The site on the transcriptional repressor NrdR posed a problem of mixed chemistry: a binder had to cover hydrophobic side chains on helices while accommodating the acidic and basic groups around them and the polar backbone of an adjoining loop. All structures and outcomes here came from prediction, and none was measured.

Target sequence: MLGLVGNPDKQPWRSMQCPYCKENRHRDKVIDSRLTEGGTVIRRRRECPSCQRRYTTYERVEETVRLLVVKKDGTRAPYEREKLFGGLQRACWKRSISAEALTDIINEVEEQVFRQFDREVPSAFLGEAVALRLRKIDKIAYLRFASLYHEFQMVDDFIQEAKDILDRDKQEVDGQQELFHEPPTE

Starting minibinder, with 68 residues and four helices: GLSPRIERHPRRLRELADAFAGDEEDRDFARFLRAMAENPAFLRDYDRGDSREEQRRVFRRFLRAHLQ

The two are predicted to dock like this:
Amino acid sequence: MLGLVGNPDKQPWRSMQCPYCKENRHRDKVIDSRLTEGGTVIRRRRECPSCQRRYTTYERVEETVRLLVVKKDGTRAPYEREKLFGGLQRACWKRSISAEALTDIINEVEEQVFRQFDREVPSAFLGEAVALRLRKIDKIAYLRFASLYHEFQMVDDFIQEAKDILDRDKQEVDGQQELFHEPPTE
Amino acid sequence: GLSPRIERHPRRLRELADAFAGDEEDRDFARFLRAMAENPAFLRDYDRGDSREEQRRVFRRFLRAHLQ
């Protein structure tokens, strides 16, 4: 019965900002709630206490099956978009590549990963997917990014990769790059 | 060159640099390839490595110095 009434510091100020008057200090009033999309989305009709305008919100479970990244040593860690993006930003330091282009790369890789993997993704797959897209934009940034995964161990490996880049650029073939699954040096 | 291995790497790297130089968007990459081909101290140290681990160390040092 007494809930949060006597303690305003708990949670009462976090309310959705009204899209019309921009007020965000009062809890809006939910006047209707319905399940939609087969029960996976809650559609709510809300009323702003400040301007009395009404608006609709949708609540859905974020696609947040926690994807685990499996490293070469077999250890597992949660996938973190910010970590992958940070590595990409580092590789693109002082290169003329927009933040939008970097965001697009990450979005495309995430879509690919979430479609192909259920719970676990090899770290090599993530690295290769980013590298493949970055290679089409800036080959120096690509080299910096690939070096974070220690993919260039010997000069012959690097020479072979450069040849593979030339072949793919000519044919525009969308094939997985062998960079992160390098064959033995021979 | 004194050694066929030493001459083999510079020639291959120069050929790749030339192949990438024809496109303006690859200018920096072509320049990087040529810098490697035209660094005799690096290529000599790399070819003289007694083990793969020493060669990897020499190569990583070159990458760190030139990929900025």

Residues numbered up to 68 below are the binder's, and higher numbers are the target's. Each candidate was made from the incumbent, the best design at that point, and compared with it.

L13F, in helix 1, ranked far lower than the starting design. Leucine had rested against target F158 and I159, whereas the phenylalanine candidate could not be placed reliably. The rigid ring may have been too bulky for that space.

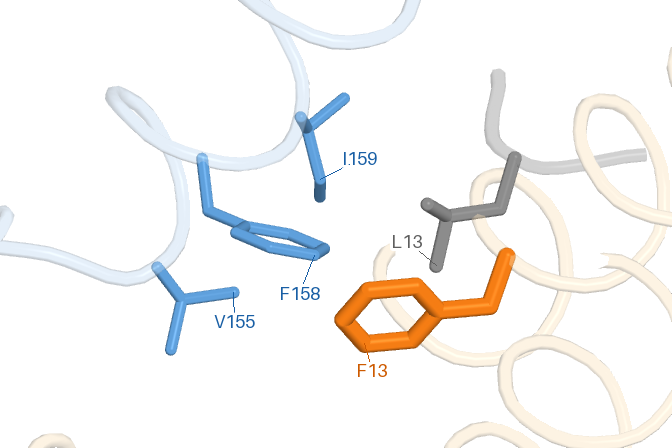
L13F beside target V155, F158 and I159, with the old side chain gray, the new one orange and target residues blue. Dashes in these pictures mark polar contacts in a single prediction; the text counts only contacts that most of the models share.

D26E, in helix 2, underperformed in silico. Aspartate had formed a salt bridge with target K139 while lying near the like charge of D169, and glutamate gave no dependable binding geometry. Since the charge was unchanged, side-chain reach probably mattered here.

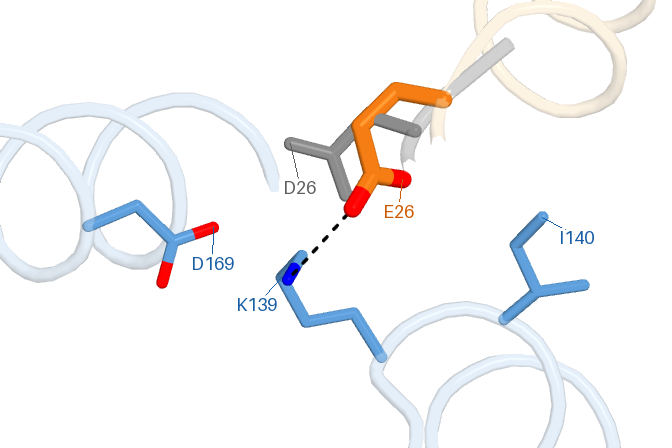
D26E with target K139, I140 and D169.

The predicted effect of D23Q was positive, and this candidate became the incumbent. Neither residue at this loop position touched the target consistently, so direct contacts did not explain the gain.

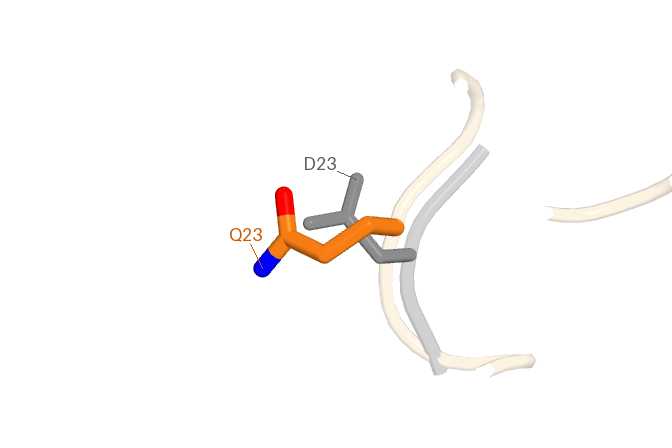
D23Q, with no target residue near enough to draw.

F59L, in helix 4, made a poorer predicted binder. Phenylalanine had spanned target F152, Q153, M154, V155 and F158. Leucine no longer reached Q153 or F158, and binder F29 also lost F158, suggesting that the smaller hydrophobe covered this patch less well.

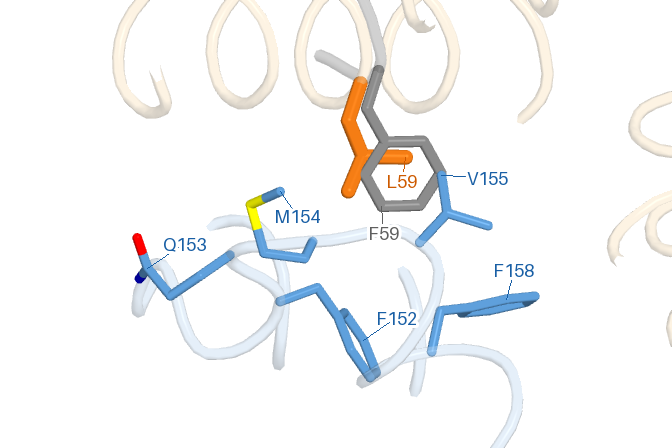
F59L among target F152, Q153, M154, V155 and F158.

D28E/L33F, both in helix 2, was strongly disfavored by the calculation. D28 had paired with target R95 and L33 had leaned on F158, but the candidate yielded no trustworthy complex. Either enlargement could have spoiled the fit.

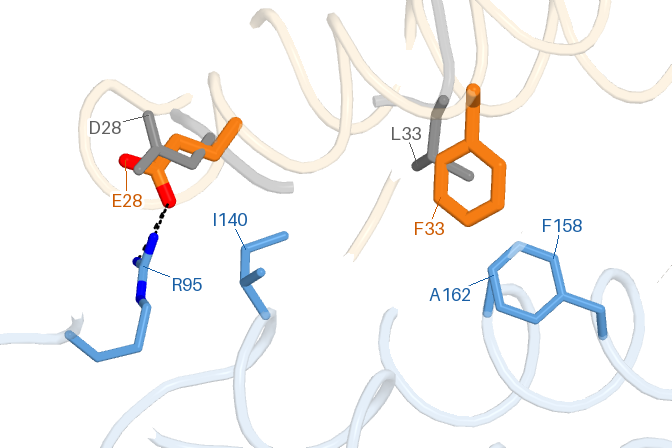
D28E/L33F with target R95, I140, F158 and A162.

L2N/R56Q/F59D ranked higher and was carried forward. Loop position 2 had no lasting target contact before or after. In helix 4, position 56 gave up a hydrogen bond to target Q153 and only grazed L148, while position 59 traded its hydrophobic contacts for a salt bridge to R144. The binder shifted, bringing its F29 onto target I140 and I165 and its L33 onto A162. The new charge pair and repacking may have helped, but no replacement could be credited alone.

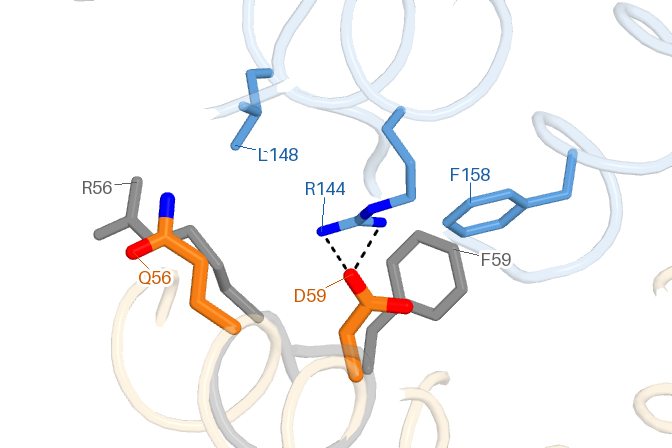
F59D and R56Q near target R144, L148 and F158, with the old binder overlaid on the new pose.

H9L/D28E had a large negative predicted effect. In helix 1, H9 had touched target V155 and I159 and hydrogen-bonded to D156; leucine merely brushed I159. The binder moved, and the longer acid at 28 paired with target K94 instead of R95. Losing the hydrogen bond was a plausible cost, though inseparable from the other change.

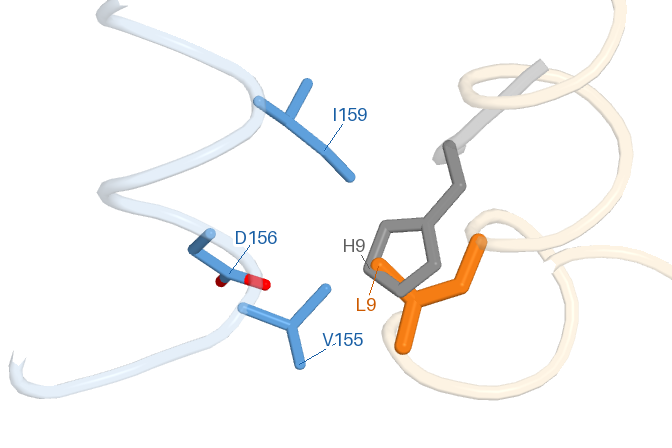
H9L with target V155, D156 and I159.

The calculation disfavored D28E/L63I. Glutamate kept the bridge to target R95 and added contact with I140, while position 63 in helix 4 moved from R144 to F152 and M154. With the bridge intact, the cost may have come from the accompanying shift, which pulled binder L16 off I159 and F29 off I165.

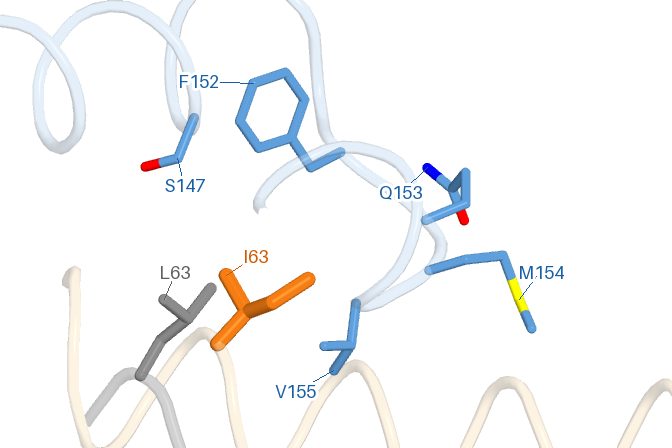
L63I near target S147, F152, Q153, M154 and V155, with the old binder overlaid on the new pose.

R27E/L33F/A41E was a far poorer predicted binder. Neither R27 in helix 2 nor A41 in helix 3 had steadily engaged the target, whereas L33 had sat against A162. No reliable arrangement emerged, leaving crowding at 33 and the added negative charge as possible causes.

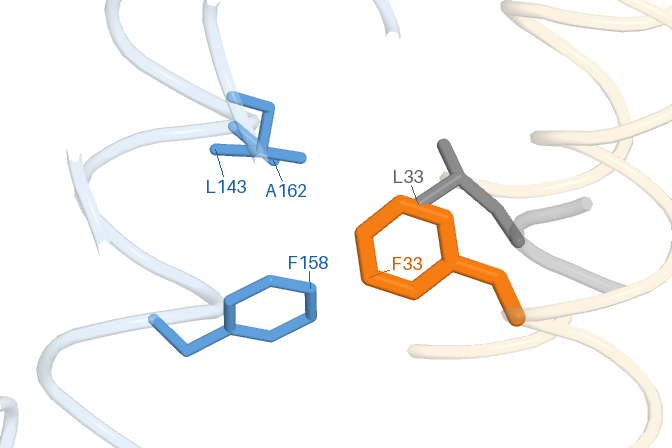
L33F with target L143, F158 and A162.

Q55K, in helix 4, ranked about level with the incumbent and was not kept. Glutamine had hydrogen-bonded to the backbone of target Q153, while lysine only skimmed M154. As the binder moved, its L13 and L33 gained contact with F158, perhaps offsetting the loss.

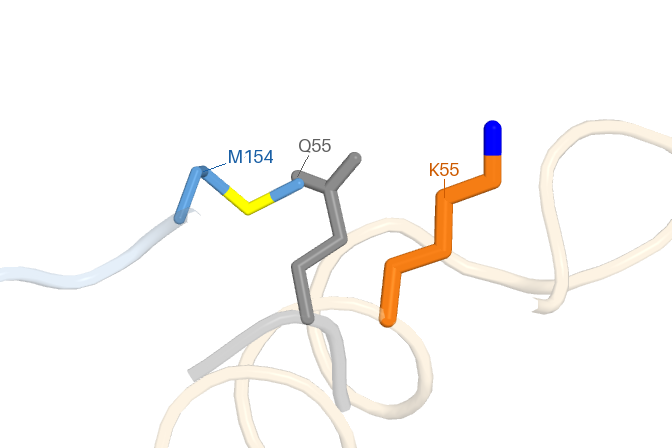
Q55K near target M154, with the old binder overlaid on the new pose.

H9L/L33F underperformed in silico. Leucine retained target V155 but lost I159 and the hydrogen bond to D156. The ring at 33 reached L143 and F158 as well as A162, yet in the shifted complex binder L13 lost I159 and F20 lost K139. Wider contact at one position apparently did not repay the losses elsewhere.

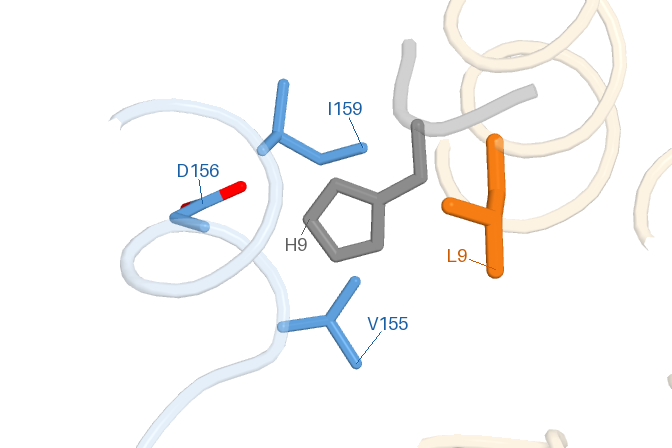
H9L beside target V155, D156 and I159.

For H9L/D28E/L63I, the predicted effect was negative. The hydrogen bond to target D156 and the salt bridge to R95 gave way to glancing contacts, and I63 settled on S147 and F158 as the binder moved. Giving up both polar links may have outweighed the new packing.

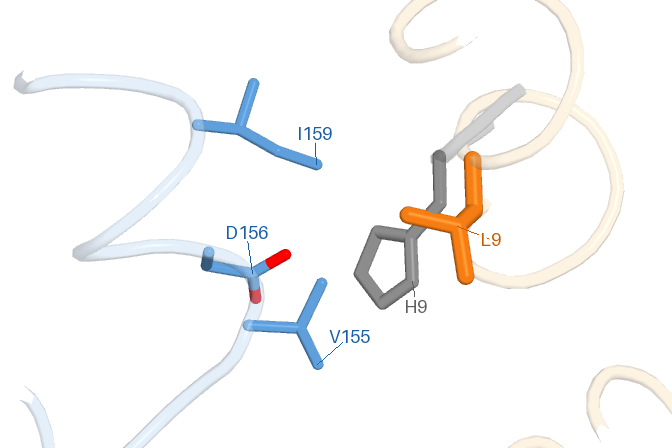
Target V155, D156 and I159 around H9L.

D59L ranked lower. The salt bridge to target R144 was replaced by hydrophobic contact with F152, M154 and V155, and a shift drew binder F29 off I140. This suggested that a polar partnership at 59 was worth more than leucine's extra packing.

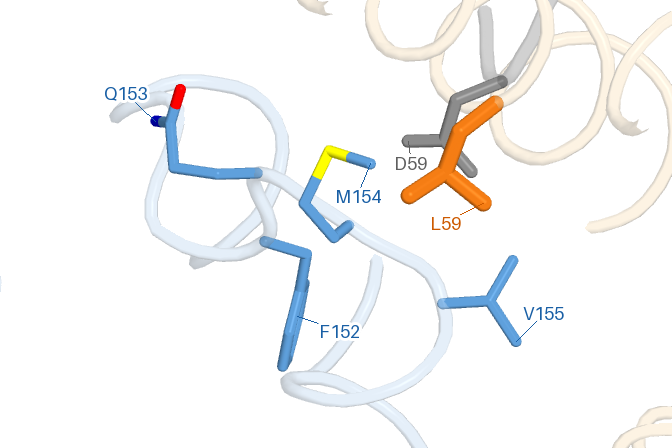
D59L near target F152, Q153, M154 and V155, with the old binder overlaid on the new pose.

R12Q, in helix 1, outperformed the incumbent in silico and succeeded it. Glutamine stayed against target I159 but gave up arginine's salt bridge to D156. The binder resettled with L13 and L33 on F158. That repacking may have helped, as might removing a positive charge that had lain near target K163 in the starting design.

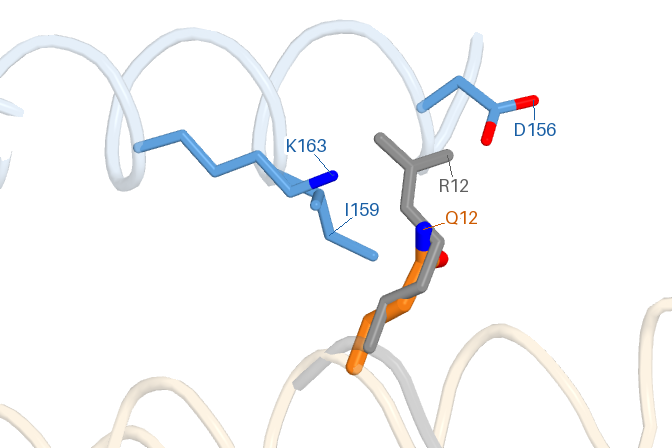
R12Q with target D156, I159 and K163.

D59L, tried on this new incumbent, was disfavored by the calculation. Here aspartate had hydrogen-bonded to the backbone of target V155. Leucine contacted F152, M154 and F158, but its side chain could not accept that bond, again pointing to the value of a polar interaction.

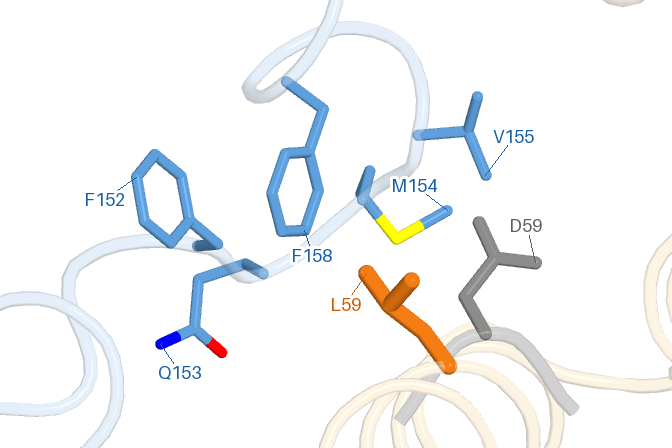
D59L among target F152, Q153, M154, V155 and F158.

H9L/L33F/Q55K ranked far lower. L9 kept target V155 and I159 without bonding to D156, F33 spread from F158 onto L143 and A162, and K55 found no stable partner. Binder D28 also lost its bridge to R95. The lost polar links may have contributed, though no single cause was isolated.

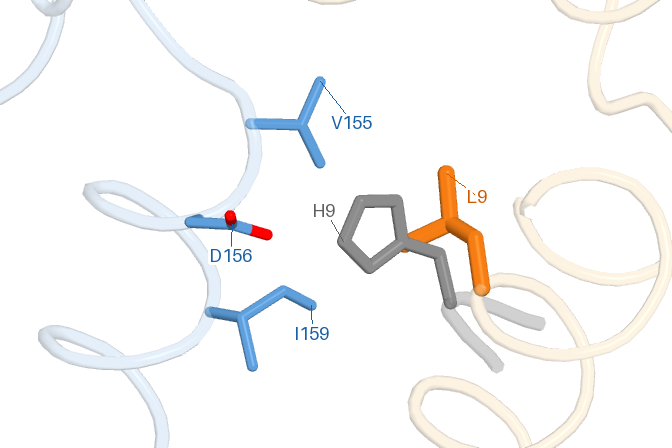
H9L alongside target V155, D156 and I159.

D50A/Q55K was a better predicted binder and became the incumbent. Loop position 50 made no persistent target contact in either form. Position 55 went from grazing target M154 to lying against Q153 and hydrogen-bonding to its backbone, and a shift returned binder L16 to I159, F29 to I165 and L33 to A162. Q55K alone had been neutral earlier, so the gain may have depended on D50A or the intervening R12Q.

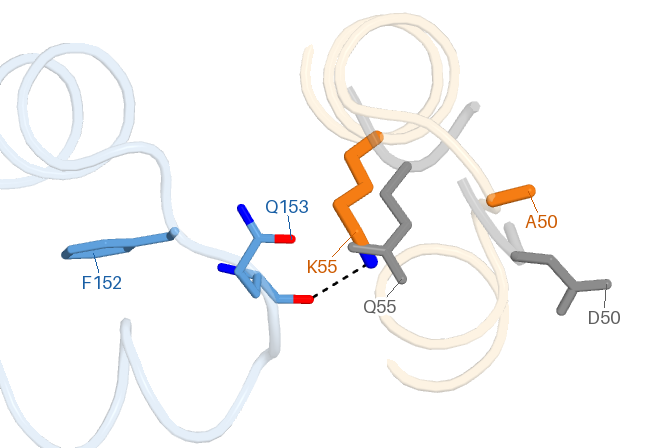
Q55K and D50A near target F152 and Q153, with the old binder overlaid on the new pose.

K55H left the ranking essentially unchanged and was not adopted. Histidine preserved both the contact with target Q153 and the bond to its backbone, suggesting that this role did not specifically require lysine.

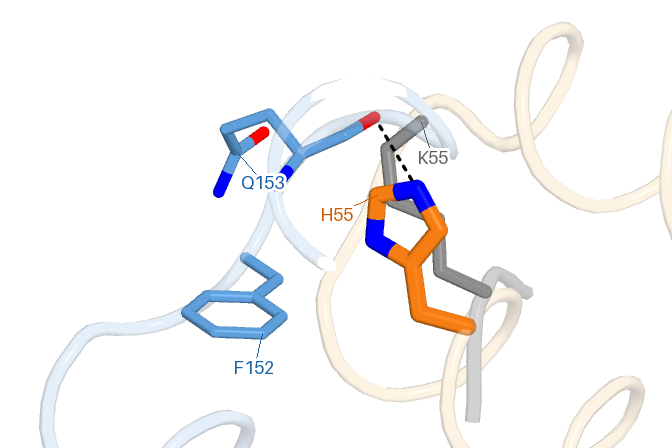
K55H with target F152 and Q153.

The best design overall carried L2N/R12Q/D23Q/D50A/Q55K/R56Q/F59D. It ranked far higher than the start, and its interface was predicted with confidence.

Final sequence: GNSPRIERHPRQLRELADAFAGQEEDRDFARFLRAMAENPAFLRDYDRGASREEKQRVDRRFLRAHLQ

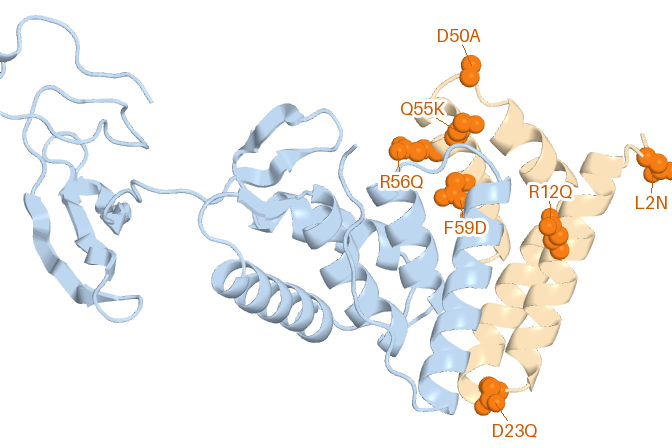
The whole final complex, with the target pale blue, the binder pale orange and side chains that differ from the start as orange spheres.

The predictions favored a hydrophobic binder face with polar links at its edges. Binder L13, L16, A19 and F20 covered target I159, A162, I165 and L166; F29, F32 and L33 covered the stretch around I140, L143 and A162; and M36, F42, L43 and Y46 met M154, V155 and F158. Around them, binder R8 and H9 engaged D156, the short acid D26 paired with K139, and Y46, D47, R52 and K55 hydrogen-bonded to the target backbone. Glutamine was preferred to arginine at 12 and, away from the interface, to aspartate at 23, while lysine and histidine served about equally at 55. Aspartate was preferred to leucine at 59, although it held no steady target contact in the final model.

The calculation disfavored phenylalanine at 13, glutamate at 26 and leucine at 59. It also disfavored every candidate containing H9L, D28E or L33F, though none of these was tried alone. On this site, the predictions favored keeping the fitted leucines and the polar links of H9 and D26 over adding hydrophobic bulk.